The target is a flavoprotein from Treponema sp., or possibly one domain of it. Its binding site is a largely hydrophobic surface assembled from helix, strand and loop residues, and the binder is a helical minibinder of 79 residues.

Target sequence: MKAFSAPERKTLKVILTDIENPSLSVSGDYRLYKKGMDVHSCTGCFGCWTKTPGKCLIKDDSARFAEDLGKCTELIIISRCVYGGVSPFVKKMQDRGLPSLLPFFLIRNKEMHHKKRYGNRFTLSALFYGKNITEDEKETAKTLIERNALNYDAISTEVRFFSDEKEIGELSL

Starting binder sequence: QRRRYLKRFAESIQKYSKYFSRGLLKRFFKALLDALYDENQDDPKFRKKYEKIEKMLNKSDFDVNEVAKRIRELIEEYA

In silico complex, binder last:
């Protein structure tokens, strides 16, 4: 009988990108949400809180995204930098994460935030790409991701900028 | 259960109301009303109470505390 060692902590990466055909090198288990999938905008109805807690009423390719956020150890956003923000598809997908929040609130870092439905905490990485990202856009993007991290109660954040999406394919994720 | 959960949401909206725009508060309150509507829409007493709250919410300066109170009462009676 082999001696029992402490089990390795299970990891799950959730990758959210506006690249339709990403060429990524990802180690371990992951879930990919990418542009081209059938994703409808959140309607702001809050049925995921009041009617079917934890589940959006819209059944499309993003329907499990909030549940995956409740399982993951890392969230990796790969987005074109659009005036220092994420692209429309990435924003649309982030909005579909609402079921991962509870309709209850707390104060964290002197600000009001939603309580989370799931107990996990994850790291947040944002990989922005674009040919001529300005310094002002980079600062705006870093501020955006810091705000995202506070809302997600993330363990840590990382923000990187690339001139070409192909450079992202050279990373080990 | 469902009643307690919905009342807790209504109480949370009221407690933290200063952190939300009035537009967002209106949407939160409407989501609570909608949660009760499907099962109770055929009850005339429910509809009268529901419609009164909707009229309050249509005012740009609606009283958050009064709306929250009326919604909690509606949840207690019908949820």
């Amino acid at each position: 009988m082999k001696a029992f060692s402490a089990p390795e902590r299970k990891t799950l990466k959730v990758i959210l990108t506006d690249i339709e055909n990403p060429s990524l090198s990802v180690s371990g288990d992951y879930r990919l949400y990418k542009k081209g999938m059938d994703v409808h905008s959140c309607t702001g109805c809050f049925g995921c809180w009041t009617k079917t807690p934890g589940k959006c009423l819209i059944k499309d390719d993003s329907a499990r995204f909030a549940e995956d956020l409740g399982k993951c150890t890392e969230l990796i956003i790969i987005s074109r930098c659009v005036y220092g923000g994420v692209s429309p598809f990435v924003k649309k997908m982030q909005d579909r994460g609402l079921p991962s929040l509870l309709p209850f609130f707390l104060i964290r870092n002197k600000e009001m935030h939603h309580k989370k439905r799931y107990g996990n905490r994850f790291t947040l990485s944002a990989l922005f790409y674009g040919k001529n990202i300005t310094e002002d856009e980079k600062e705006t993007a870093k501020t955006l991701i810091e705000r995202n991290a506070l809302n997600y109660d993330a363990i840590s954040t990382e923000v990187r900028f690339f001139s070409d999406e192909k450079e992202i394919g050279e990373l080990s994720l | 259960q469902r009643r307690r959960y919905l009342k807790r949401f209504a109480e949370s909206i009221q407690k933290y109301s200063k952190y939300f725009s009035r537009g967002l508060l209106k949407r939160f309150f409407k989501a609570l009303l909608d949660a009760l509507y499907d099962e109770n829409q055929d009850d005339p007493k429910f509809r009268k109470k529901y419609e009164k709250i909707e009229k309050m919410l249509n005012k740009s300066d609606f009283d958050v505390n009064e709306v929250a109170k009326r919604i909690r009462e509606l949840i207690e009676e019908y949820a």

On the target, helical Trp49, Thr50 and Lys51 and the loop residues Phe46 and Pro53 form one part of the site. Pro103 and Phe104 lead into the other, where strands supply Phe105, Leu106, Ile107, Met112 and His114. The binder meets this surface with its first two helices and the loop between them. All structures and changes in binding described here are computed rather than measured. Each design is made from, and compared with, the best so far, called the incumbent.

Modeling suggests that, upon L24F, the binder loses affinity for the target. Leu24, in the binder's second helix, rests against the target's Phe46, whereas phenylalanine finds no lasting contact. The rigid ring may be unable to settle where the leucine does, and the starting design remains the incumbent.

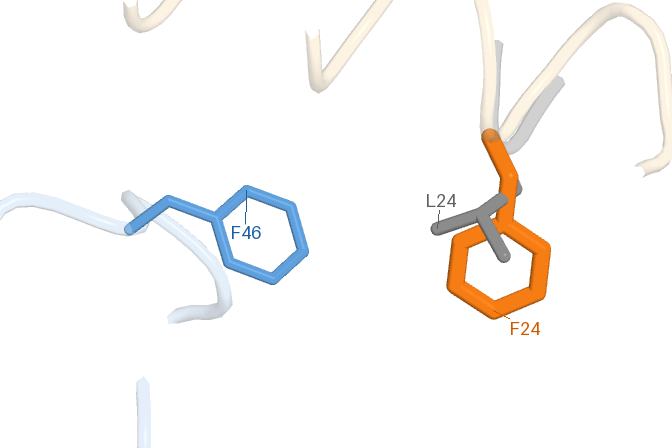
L24F beside the target's Phe46, with the old side chain in gray, the new one in orange and target residues in blue. The close-ups each come from a single predicted structure, whose polar contacts are dashed; some don't hold up in repeat predictions, and the text doesn't count them.

Against the target, the F20I/L24Y variant is predicted to perform better than the incumbent, and both mutations are kept. In the binder's loop, Ile20 preserves the phenylalanine's contacts with the target's Phe105 and Met112, while Tyr24 retains target Phe46. The binder's Ser12 also gains a hydrogen bond to the Phe105 backbone. The pair may seat the binder more favorably, but neither mutation can be credited alone.

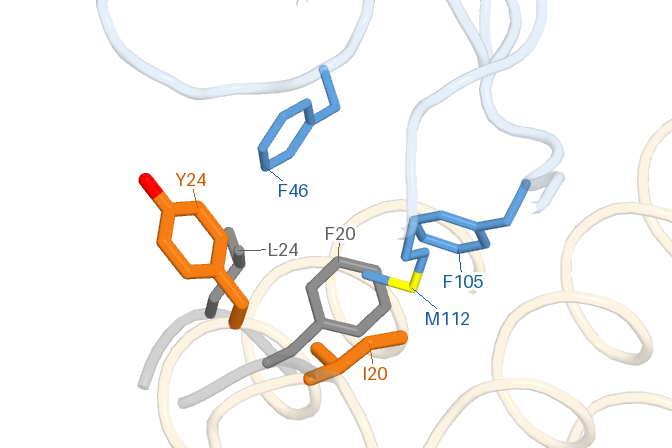
F20I/L24Y with the target's Phe46, Phe105 and Met112.

The L25I mutant is classified by the model as affinity-enhancing, and it becomes the incumbent. Neither leucine nor isoleucine at this second-helix position touches the target consistently, so the contacts do not explain the gain.

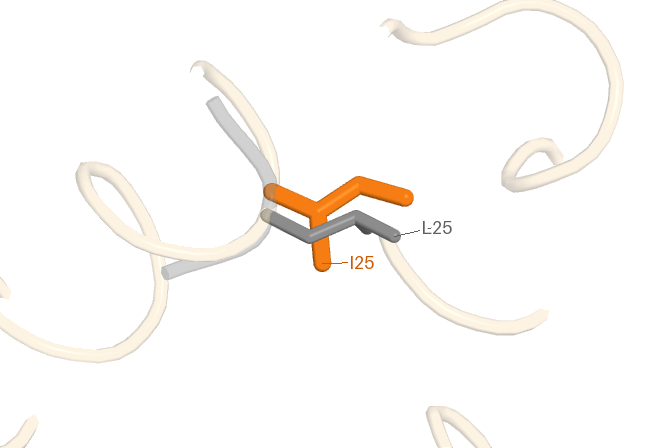
L25I, with no target residue near enough to be drawn.

With R8E/F28M/A35M in place, the target is predicted to be engaged better than by the incumbent, and all three mutations carry forward. In the first helix, Glu8 still lies against the target's Phe104 but removes a positive charge near its Lys115. In the second, Met28 keeps target Phe46 and Phe105 while giving up Trp49, and Met35 extends beyond Thr50 to Lys51. The binder's Tyr24 gains a hydrogen bond to target His114, and its Leu32 meets Thr50 as its Leu6 leaves. Reduced repulsion and more adaptable packing could both contribute.

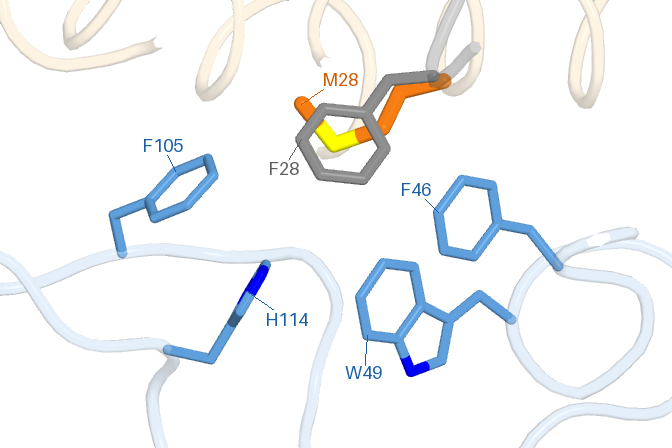
F28M with the target's Phe46, Trp49, Phe105 and His114.

If Y24E is engineered into this binder, the target is expected to find it a far looser partner, so Tyr24 stays. The tyrosine contacts the target's Phe46 and His114 and hydrogen-bonds to the latter; glutamate only grazes Phe46. A shorter, charged side chain probably suits this aromatic patch poorly.

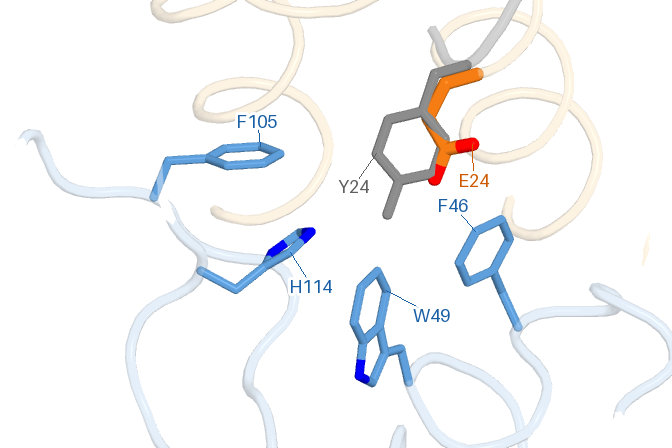
Y24E with the target's Phe46, Trp49, Phe105 and His114.

The complex formed by the binder bearing Y16S/Y19K/Y24F is predicted to be looser than the incumbent's, and the design is set aside. At the end of the first helix, Ser16 keeps the target's Phe105 and Met112 but loses Ile107, while Lys19 still reaches Met112. Phe24 adds target Trp49 but cannot hydrogen-bond to His114, and the binder's Ile20 slips from Met112. Any of these losses could matter.

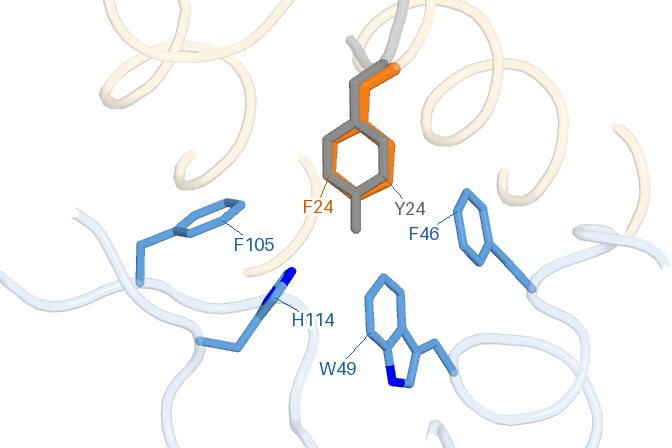
Y24F with the target's Phe46, Trp49, Phe105 and His114.

Modeling suggests that F9H costs the binder affinity, and the incumbent stands. Phe9, in the first helix, lies against the target's Trp49, Thr50 and Pro103. Histidine keeps Trp49 and Pro103 but loses Thr50, and its polar ring is probably ill suited to such hydrophobic neighbors.

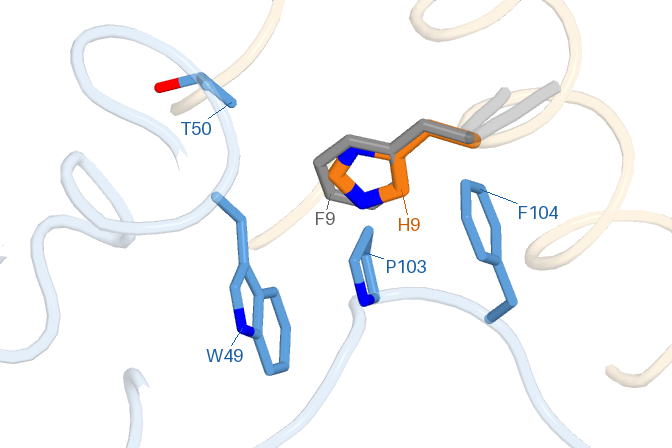
F9H with the target's Trp49, Thr50, Pro103 and Phe104.

Against the target, the Y5N variant is predicted to perform far worse than the incumbent and is dropped. Near the start of the first helix, Tyr5 hydrogen-bonds to the backbone of the target's Trp49 and nestles among Trp49, Pro53, Pro103 and Phe104. Asparagine merely brushes Phe104. The binder's Ile20 and Leu32 also lose target Met112 and Thr50, respectively, suggesting that the tyrosine anchors the wider interface.

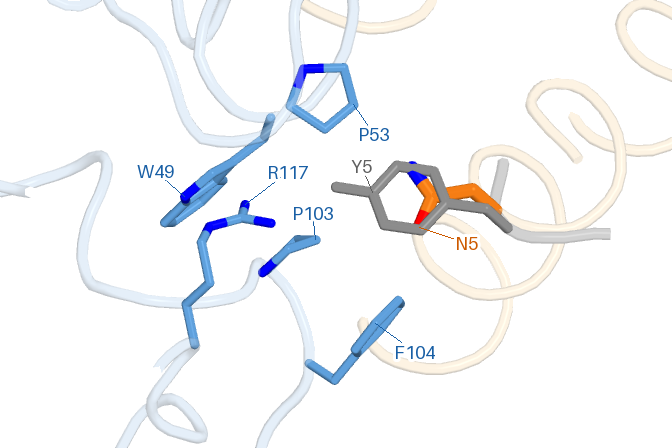
Y5N with the target's Trp49, Pro53, Pro103, Phe104 and Arg117.

The model classifies Y19I as affinity-neutral, and Tyr19 is retained. Both side chains touch the target's Met112, which implies that this contact requires neither a ring nor a hydroxyl.

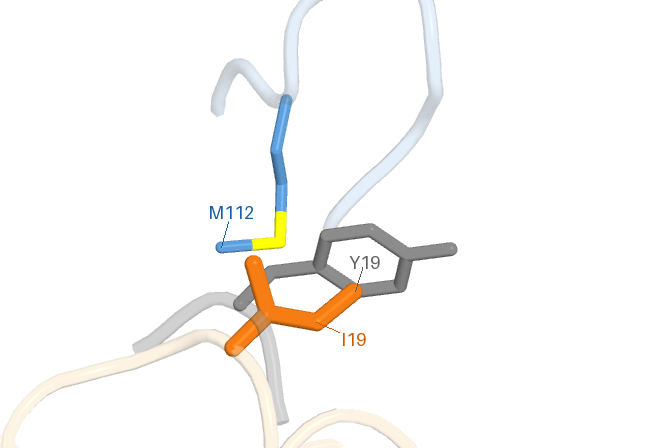
Y19I beside the target's Met112.

With S12Q/Y16K/D38G in place, the target is predicted to be engaged worse than by the incumbent, and none of the mutations is kept. Gln12 preserves the serine's contact with the target's Phe104 and its hydrogen bond to the Phe105 backbone. Lys16, however, loses target Ile107, and the binder's Ile20 again leaves Met112. Gly38 removes a salt bridge to target Lys51 and may also destabilize the second helix. The separate costs cannot be resolved.

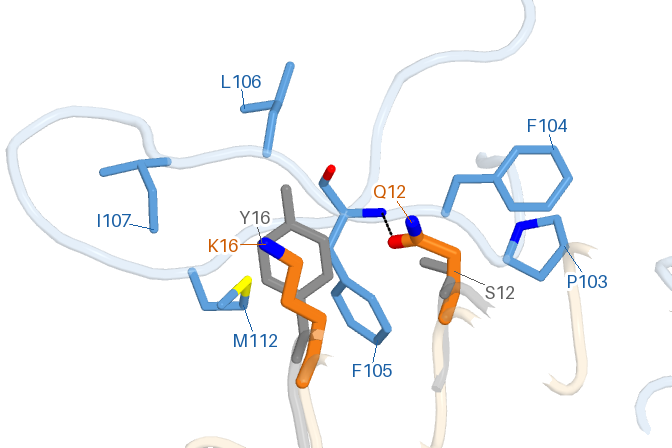
S12Q/Y16K with the target's Pro103, Phe104, Phe105, Leu106, Ile107 and Met112.

If F9Y/M28W/M35L is introduced, the target is expected to find the binder a far looser partner, so the incumbent holds. Tyr9 and Leu35 keep their predecessors' contacts, and Trp28 adds the target's Trp49 and His114. Yet the binder's Tyr24 loses its hydrogen bond to His114, while its Ala31 and Leu32 part from target Phe46 and Thr50. The bulky indole may crowd its neighbors away, although it is not tested alone.

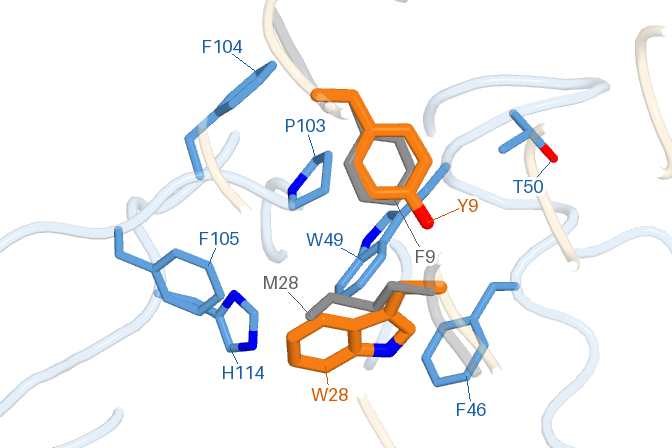
F9Y/M28W with the target's Phe46, Trp49, Thr50, Pro103, Phe104, Phe105 and His114.

The modeled complex with Y16F is likely about as tight as the incumbent's, and Tyr16 stays. Phenylalanine maintains contact with the target's Phe105, Ile107 and Met112 and adds Leu106. The hydroxyl therefore seems dispensable here, with the ring doing the packing.

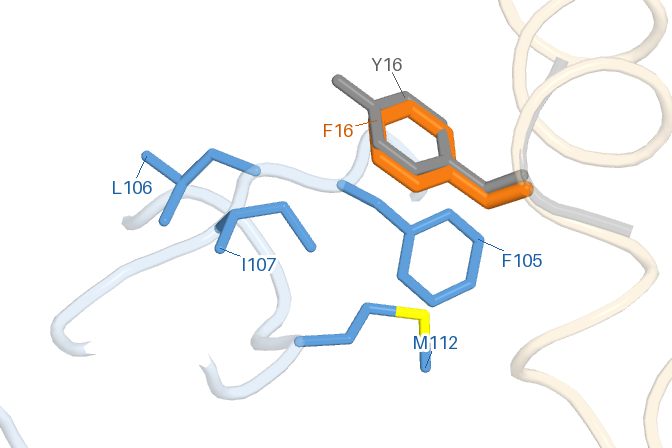
Y16F with the target's Phe105, Leu106, Ile107 and Met112.

Modeling suggests that, upon Y24F alone, the binder loses affinity, and the mutation is discarded. Phenylalanine still meets the target's Phe46 but gives up both the packing and the hydrogen bond with His114. Since only the hydroxyl is removed, that bond probably accounts for the tyrosine's advantage.

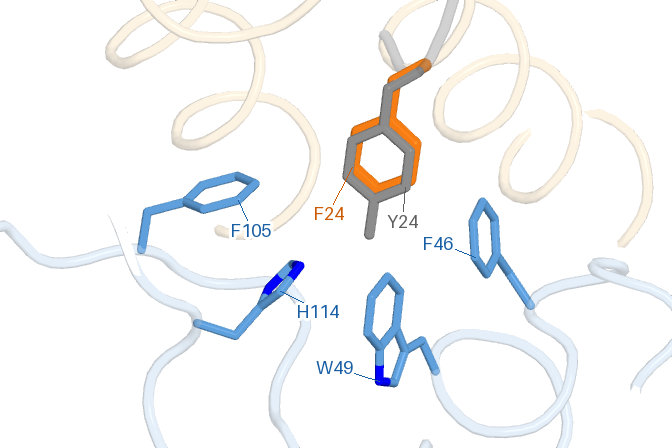
Y24F with the target's Phe46, Trp49, Phe105 and His114.

Against the target, the F9I variant is predicted to outperform the incumbent, which it replaces. Isoleucine exchanges the target's Trp49 and Thr50 for Phe104 while keeping Pro103, and the binder's Met28 now reaches Pro103 too. A compact side chain that remains nonpolar, unlike histidine, may let both helices settle closer to this loop.

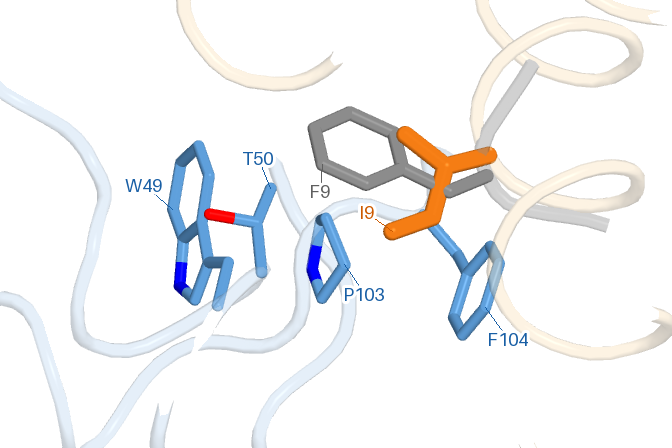
F9I with the target's Trp49, Thr50, Pro103 and Phe104.

The I9H/M35A mutant is classified by the model as strongly affinity-reducing and is not adopted. His9 trades the target's Phe104 for Trp49, Ala35 keeps Thr50 but falls short of Lys51, and the binder's Met28 loses target Pro103. The earlier result for histidine suggests that it contributes, while the alanine's share is unknown.

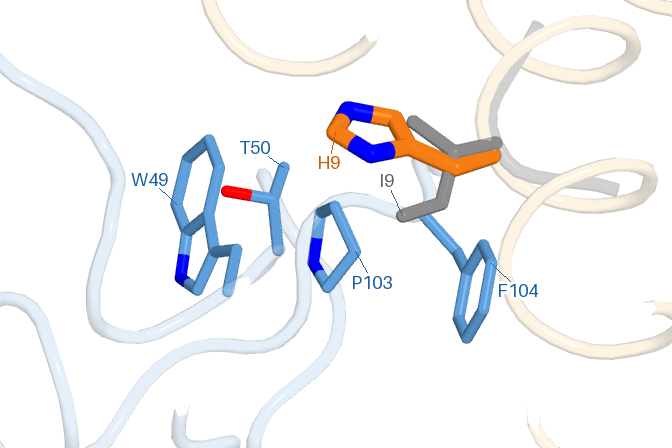
I9H with the target's Trp49, Thr50, Pro103 and Phe104.

The best design overall carries R8E/F9I/F20I/L24Y/L25I/F28M/A35M. It is predicted to bind far better than the starting design, and its interface is modeled with confidence.

Final binder sequence: QRRRYLKEIAESIQKYSKYISRGYIKRMFKALLDMLYDENQDDPKFRKKYEKIEKMLNKSDFDVNEVAKRIRELIEEYA

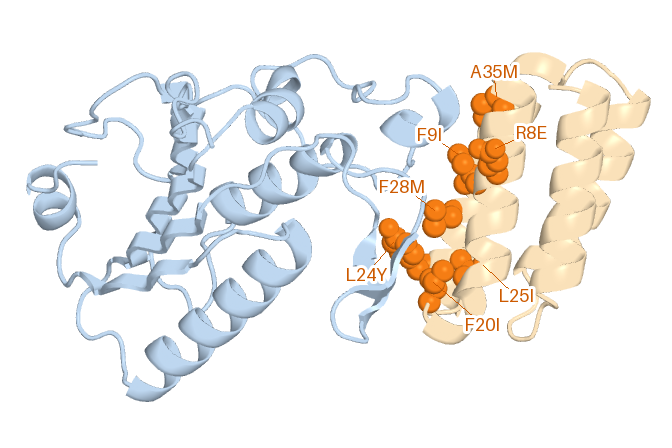
The final complex, with the target in pale blue, the binder in pale orange and side chains that differ from the start as orange spheres.

The predictions favor a hydrophobic binder face secured by tyrosines that both pack and hydrogen-bond: Tyr5 to the backbone of the target's Trp49, and Tyr24 to its His114. At binder position 9, facing target Pro103 and Phe104, they prefer isoleucine to phenylalanine. Position 16 accepts either tyrosine or phenylalanine against the target's Phe105 and Ile107, and position 19 takes tyrosine or isoleucine beside Met112.

With less certainty, because these residues change only in groups, the predictions favor methionine at binder positions 28 and 35, isoleucine at 20, glutamate over arginine at 8, and Asp38 paired with the target's Lys51. Isoleucine at 25 is favored without an evident interface role. They argue against asparagine at 5, histidine at 9, and glutamate or phenylalanine at 24, and more tentatively against serine or lysine at 16 and tryptophan at 28.